The target was a hydrolase from Chloroflexota, possibly a single domain of the enzyme.

Target sequence: MNSLEQNSLCIDLDGTLAEITDDYSSAPPMPGAADALRTLRFNGWKIIIFTARHFNHWEITTRWLNDNHFEYDQLVFGKPTARFYIDDRGINFNGDWDSTVTKLINTSQ

The binder was an antibody Fv, numbered sequentially along each chain.

Starting sequences: VH: QVQLVQSGAEVKKPGASVKVSCKASGYTFTDSGISWVRQAPGQGLEWMGVIFGKNVAYYAQKLQGRVTMTTDTSTSTAYMELRSLRSDDTAVYYCARFEDNKLDVWGQGTTVTVSS VL: DIQMTQSPSSLSASVGDRVTITCRASEDIEDSLSWYQQKPGKAPKLLIYAADSLETGVPSRFSGSGSGTDFTLTISSLQPEDFATYYCQQNYDGITFGQGTKLEIK

Backbone model:
Amino acid sequence: MNSLEQNSLCIDLDGTLAEITDDYSSAPPMPGAADALRTLRFNGWKIIIFTARHFNHWEITTRWLNDNHFEYDQLVFGKPTARFYIDDRGINFNGDWDSTVTKLINTSQ
Amino acid sequence: QVQLVQSGAEVKKPGASVKVSCKASGYTFTDSGISWVRQAPGQGLEWMGVIFGKNVAYYAQKLQGRVTMTTDTSTSTAYMELRSLRSDDTAVYYCARFEDNKLDVWGQGTTVTVSS
Amino acid sequence: DIQMTQSPSSLSASVGDRVTITCRASEDIEDSLSWYQQKPGKAPKLLIYAADSLETGVPSRFSGSGSGTDFTLTISSLQPEDFATYYCQQNYDGITFGQGTKLEIK
């Protein structure tokens, strides 16, 4: 694992940064998500947002991220939609960004 | 009247870089994206990427690592820089406004010639 | 990448003819397709977006149809100013253009 992989986070959008909704433009942000990404970046993490949305929602998604003050390094579209993701580097998001940030900052030490 | 005006023609050697500018007028610059599209002589259109305001640009996979797109919102100007130029980068480079999933207004084009 | 294949690559037609140009996507792109017209030495001009929506200021003789993988641009009665190259473009997964269809005077 090279240094870039050790210092990067691949973070889902819908259900993780944004509440799931039929209208992407008006989705409520998950509580504490924008502050969490800002804190993680301050602590040296590269933030990659990886969404199952397709590129035809790029403008709406980018505008939404701006309007809700999200800071990130890369936005990637087209994550396969699946019921479960099995990955040895996976972190299950429990809806609580404060505890998630604390865990990740302790890991980066 | 929405208008995109690009910088002038460039002649470069292989290995150099080029930075093309695109000045927007007639609309609120931060309300839409700017996309870059190139066309080699006698060839079709090739999308290079898109940027929206100060956000991170979304690049065509083929060009990832060689292209940087930026904006200066105070001057309503978009920039595209292509590095490590090769002869097959010779093309007309267009900027176009990206709004509602369409490229609705185009700049006049900037010819970049890469030759030894 | 989603590949866009246009047919035919070129055609000759007369003023007044009805012309159809097709575009096939390598995978389902819903209605995420636009059509552009380009004349020599000029930037492309948007004609149709969202498969079948006419851009403001484009003559009503231009129409688009299709969804999924198969799309058509129709010019109902060809005019002298319509001789150009036509490109389809998807924006479902990045942006990809078709190879172009050159429409020439017969």

The site covered the target's His54–His57 loop, the helix beginning around Trp58, and the loop and strand from Tyr72 to Phe77. All structures and binding effects here were model predictions, so experiments might disagree.

## Variant 1

Benchmarked against the starting design, the first baseline, heavy-chain E99D with light-chain Y92K ranked about equally for predicted binding. Light-chain Tyr92 had hydrogen-bonded to target His54 and the Phe55 backbone, whereas lysine only grazed that loop. Heavy-chain Asp99 sat near the like-charged target Glu59. The contacts did not explain the tie, and the baseline stayed.

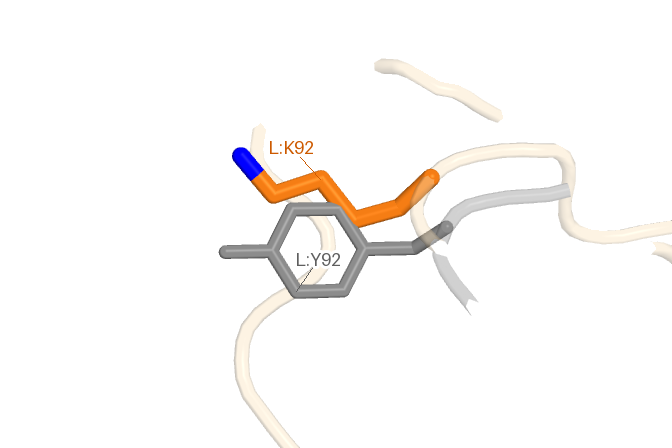
Light-chain Y92K, with the old side chain gray and the new orange; target residues are blue in these close-ups, though none is near enough here. In every panel, a dashed line is a polar contact in that particular model; the text goes by what most predictions agree on, which may be fewer bonds.

## Variant 2

Heavy-chain Y58R with light-chain S32T sent predicted binding sharply downward, leaving no reliable pose. Heavy-chain Tyr58 had rested against target Phe55, Trp58, Leu75 and Phe77, a greasy patch that probably suited arginine poorly. Light-chain Ser32, which had hydrogen-bonded to target Asn56, could also have mattered.

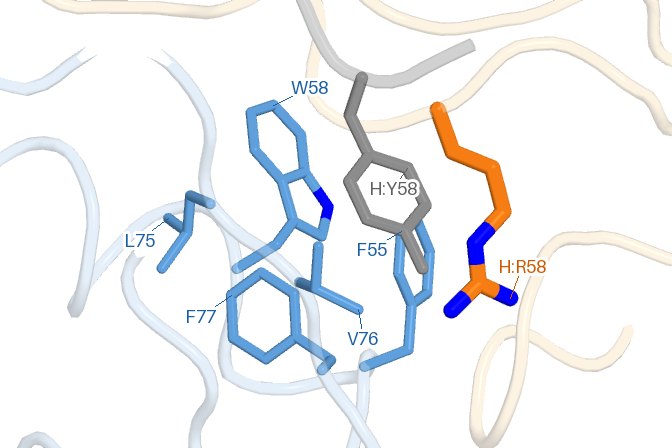
Heavy-chain Y58R with target Phe55, Trp58, Leu75, Val76 and Phe77.

## Variant 3

Heavy-chain F98G and N101R with light-chain S32T and Y92N yielded a far weaker predicted grip and no dependable pose. Glycine removed a ring that had lain against target Phe55 and Trp58. The other three original residues had all hydrogen-bonded to the target's His54–Asn56 stretch, so no single cause stood out.

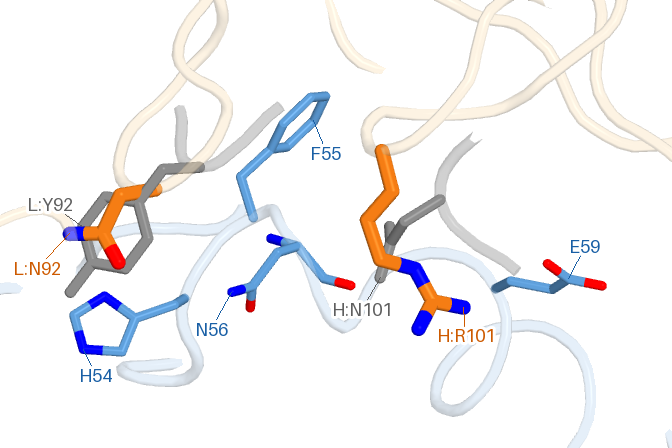
Light-chain Y92N and heavy-chain N101R with target His54, Phe55, Asn56 and Glu59.

## Variant 4

Against the baseline, heavy-chain Y58F with light-chain Y92R ranked lower for predicted binding. The pose shifted, and heavy-chain Phe58 kept target Phe55 and Phe77 but lost Trp58 and Leu75. Light-chain Arg92 lacked the tyrosine's hydrogen bonds. New bonds to target Asn56 elsewhere apparently did not compensate.

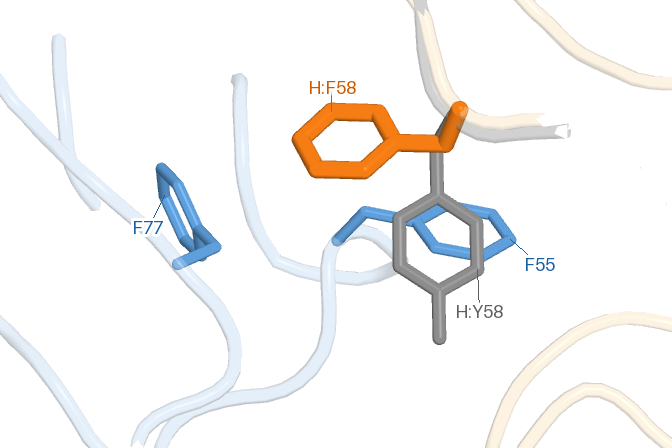
Heavy-chain Y58F with target Phe55 and Phe77.

## Variant 5

With heavy-chain I51L, N55P and F98Y plus light-chain Y92V, predicted binding went down. Heavy-chain Pro55 could not reproduce asparagine's hydrogen bonds to target Thr62 and Asn66, while Tyr98 touched target Trp58 but lost Phe55. Light-chain Val92 kept the backbone bond to target Phe55 but lost the bond to His54. Heavy-chain position 51 remained peripheral.

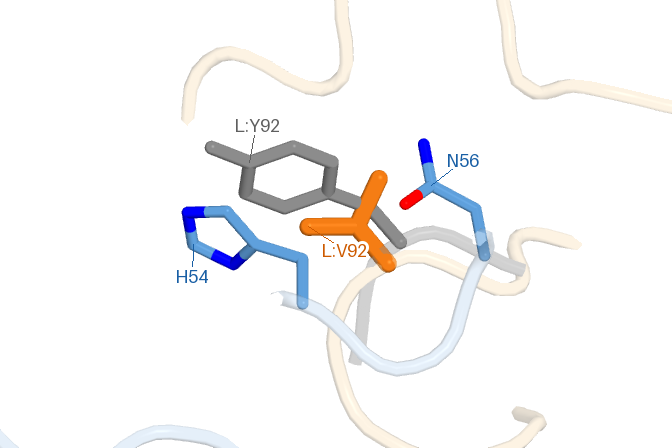
Light-chain Y92V with target His54 and Asn56.

## Variant 6

Light-chain Y92S and G94D gave a binder predicted to hold far less firmly, and it could not be placed confidently. Serine removed the ring beside target His54, and aspartate added charge where glycine had skimmed target Phe55. Their effects could not be separated.

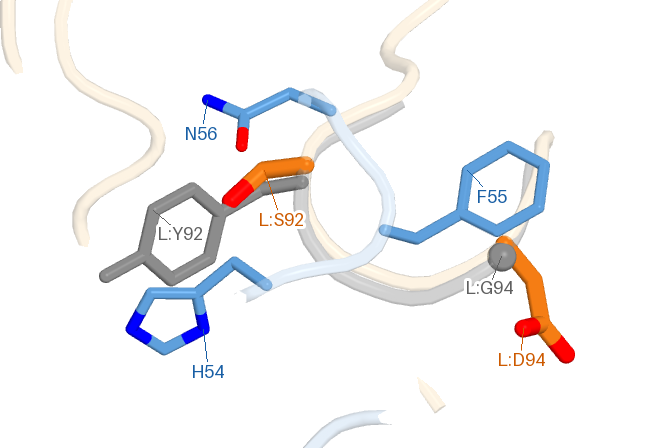
Light-chain Y92S and G94D with target His54, Phe55 and Asn56.

## Variant 7

Heavy-chain D31L and N101S with light-chain S32I and Y92N ranked below the baseline for predicted binding. All four positions lost hydrogen bonds: heavy-chain 31 to target Arg63, heavy-chain 101 and light-chain 32 to Asn56, and light-chain 92 to His54 and Phe55. The pose moved, and those losses probably outweighed the contacts gained.

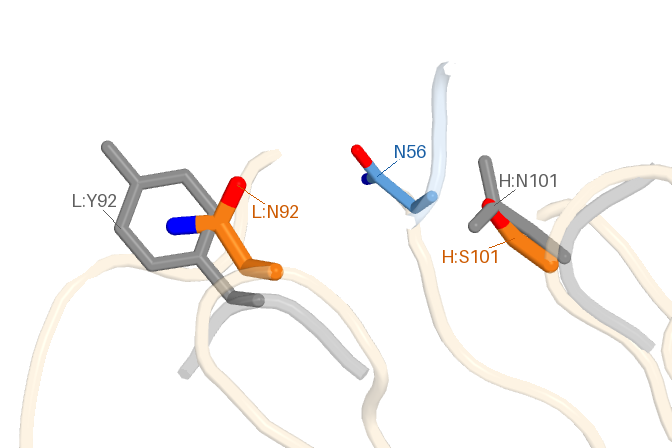
Light-chain Y92N and heavy-chain N101S with target Asn56.

## Variant 8

Heavy-chain E99I with light-chain D93G moved predicted binding upward, and this became the baseline. Before and after, the positions only brushed target Glu59 and Phe55, respectively. Removing negative charge near Glu59 may have eased repulsion, or glycine may have relaxed the light-chain loop, but no new contact at either position explained the gain.

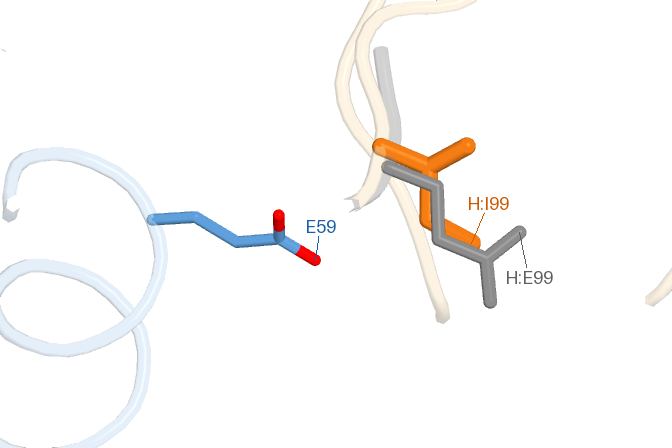
Heavy-chain E99I with target Glu59.

## Variant 9

Heavy-chain F52S, V56L and F98W with light-chain Y92W yielded about the same predicted grip, so the baseline stayed. In a shifted pose, heavy-chain Ser52 hydrogen-bonded to target Glu59, and Leu56 took over Phe52's contacts with target Thr62 and Arg63. Heavy-chain Trp98 kept target Phe55 but lost Trp58, while light-chain Trp92 still lay against target His54. Gains and losses seemingly cancelled.

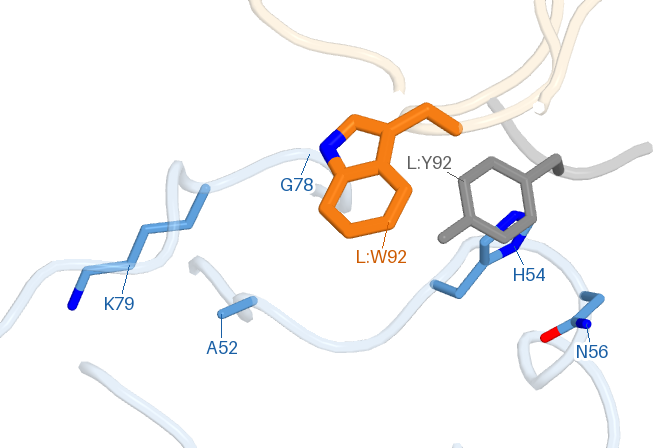
Light-chain Y92W with target Ala52, His54, Asn56, Gly78 and Lys79.

## Variant 10

Benchmarked against the baseline, heavy-chain F52V, V56E and F98Y with light-chain G94D ranked higher for predicted binding, and all four replacements were kept. The pose shifted. Heavy-chain Val52 retained only target Trp58, while Tyr98 preserved the contacts with Phe55 and Trp58. Heavy-chain Glu56 traded valine's contacts with target Tyr72 and Asp73 for a hydrogen bond to Gln74.

Light-chain Asp94 hydrogen-bonded to target His54, and heavy-chain Tyr58 gained a bond to the target's Phe77 backbone. These polar links plausibly anchored the edges of the aromatic patch. F98Y and G94D had both appeared in weaker variants, so context probably mattered.

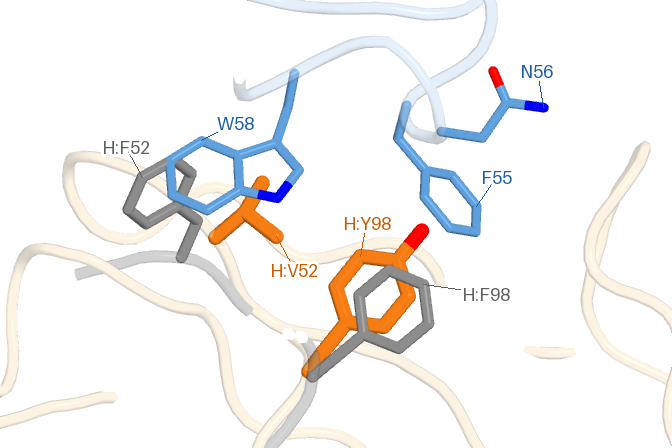
Heavy-chain F98Y and F52V with target Phe55, Asn56 and Trp58.

## Variant 11

For heavy-chain V52I with light-chain D94Q, the predicted direction was downward. Isoleucine added contact with target Phe77, but the longer, neutral glutamine lost aspartate's hydrogen bonds to target His54. That loss seemed the likelier cause.

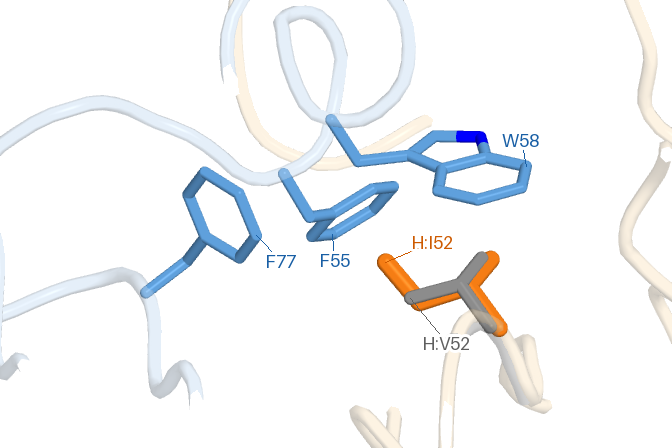
Heavy-chain V52I with target Phe55, Trp58 and Phe77.

## Variant 12

Heavy-chain G53P with light-chain Y92R yielded a much looser predicted hold. Light-chain Arg92 kept the backbone bond to target Asn56, and heavy-chain Pro53 made firmer contact with target Trp58. Its neighbors gained contacts too, but heavy-chain Tyr58 lost its bond to target Phe77. Proline may have distorted the loop, though the contacts hardly explained so large a drop.

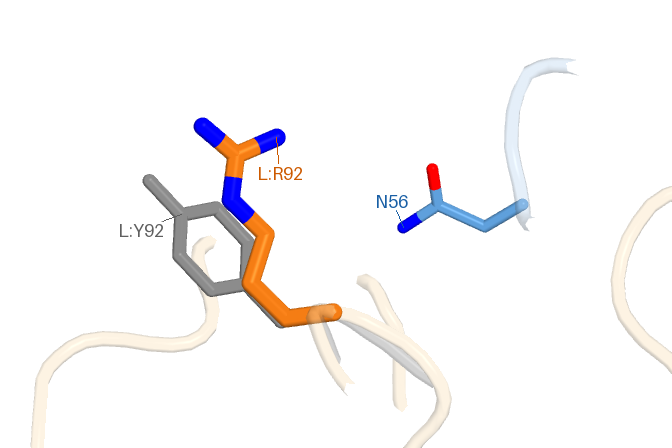
Light-chain Y92R with target Asn56.

## Variant 13

Heavy-chain Y58K and Y98Q ranked far below the baseline for predicted binding, with no trustworthy pose. The two tyrosines had together covered target Phe55, Trp58 and Phe77. Flexible, polar side chains were probably poor substitutes against those rings.

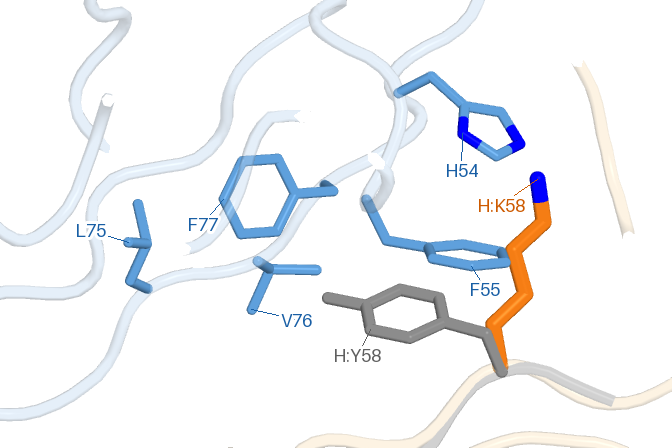
Heavy-chain Y58K with target His54, Phe55, Leu75, Val76 and Phe77.

## Variant 14

With heavy-chain T30F and light-chain G93T, predicted binding fell. Heavy-chain position 30 stayed at the fringe of target Trp58. Light-chain Thr93 pressed against target His54, and neighboring Asp94 lost its hydrogen bonds to that histidine, suggesting that the added bulk disturbed the loop.

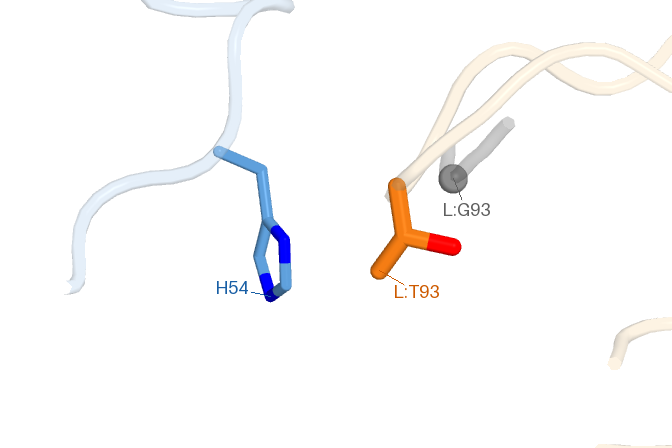
Light-chain G93T with target His54.

## Variant 15

Heavy-chain S32A with light-chain S32Y gave a firmer predicted grip and became the baseline. Heavy-chain Ala32, like the serine, only skirted target Trp58. Light-chain Tyr32 reached lightly toward target Asn56 and His57, where serine no longer made steady contact, while heavy-chain Asn101 lost its packing against Asn56. These small changes did not clearly explain the gain.

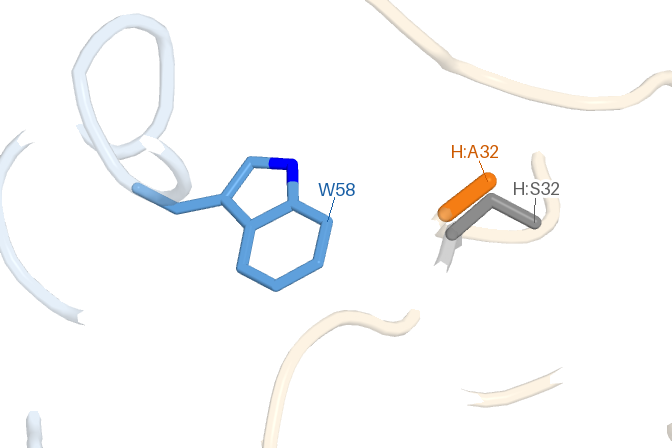
Heavy-chain S32A with target Trp58.

## The resulting design

Variant 15 was the best overall, with far better predicted binding than the start and a confidently modelled interface. It carried heavy-chain S32A, F52V, V56E, F98Y and E99I, plus light-chain S32Y, D93G and G94D.

Final sequences: VH: QVQLVQSGAEVKKPGASVKVSCKASGYTFTDAGISWVRQAPGQGLEWMGVIVGKNEAYYAQKLQGRVTMTTDTSTSTAYMELRSLRSDDTAVYYCARYIDNKLDVWGQGTTVTVSS VL: DIQMTQSPSSLSASVGDRVTITCRASEDIEDYLSWYQQKPGKAPKLLIYAADSLETGVPSRFSGSGSGTDFTLTISSLQPEDFATYYCQQNYGDITFGQGTKLEIK

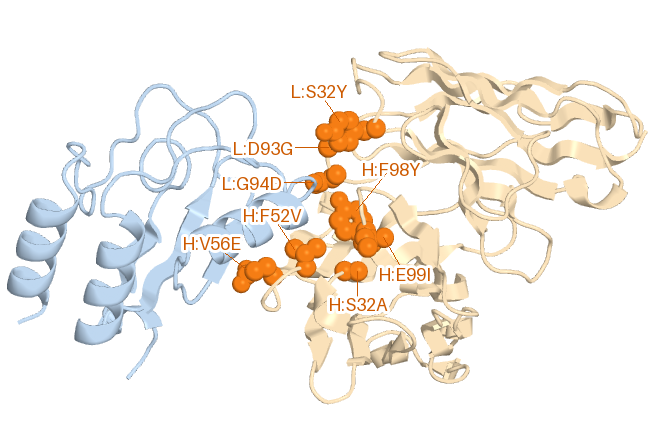
The final complex, with the target pale blue, the binder pale orange and the changed side chains as orange spheres.

The predictions favored aromatic and hydrophobic cover for target Phe55, Trp58 and Phe77. Heavy-chain Tyr58 and Tyr98 supplied the central rings, supported by Trp47, Val50 and Val52. Around them, the favored design placed hydrogen-bonding partners: light-chain Asp94 for target His54, heavy-chain Glu56 for target Gln74, and heavy-chain Lys54 for the target's Tyr72 backbone. Heavy-chain Asn101 and the backbones of light-chain Asn91 and Tyr92 held target Asn56.

The predictions also leaned toward glycine at light-chain 93, tyrosine at light-chain 32 and an uncharged heavy-chain 99 near target Glu59. They disfavored variants with positive charge at heavy-chain 58, no ring at heavy-chain 98, proline at heavy-chain 53 or 55, or a disrupted link between light-chain Asp94 and target His54. Since every variant combined replacements, these preferences remained inferences.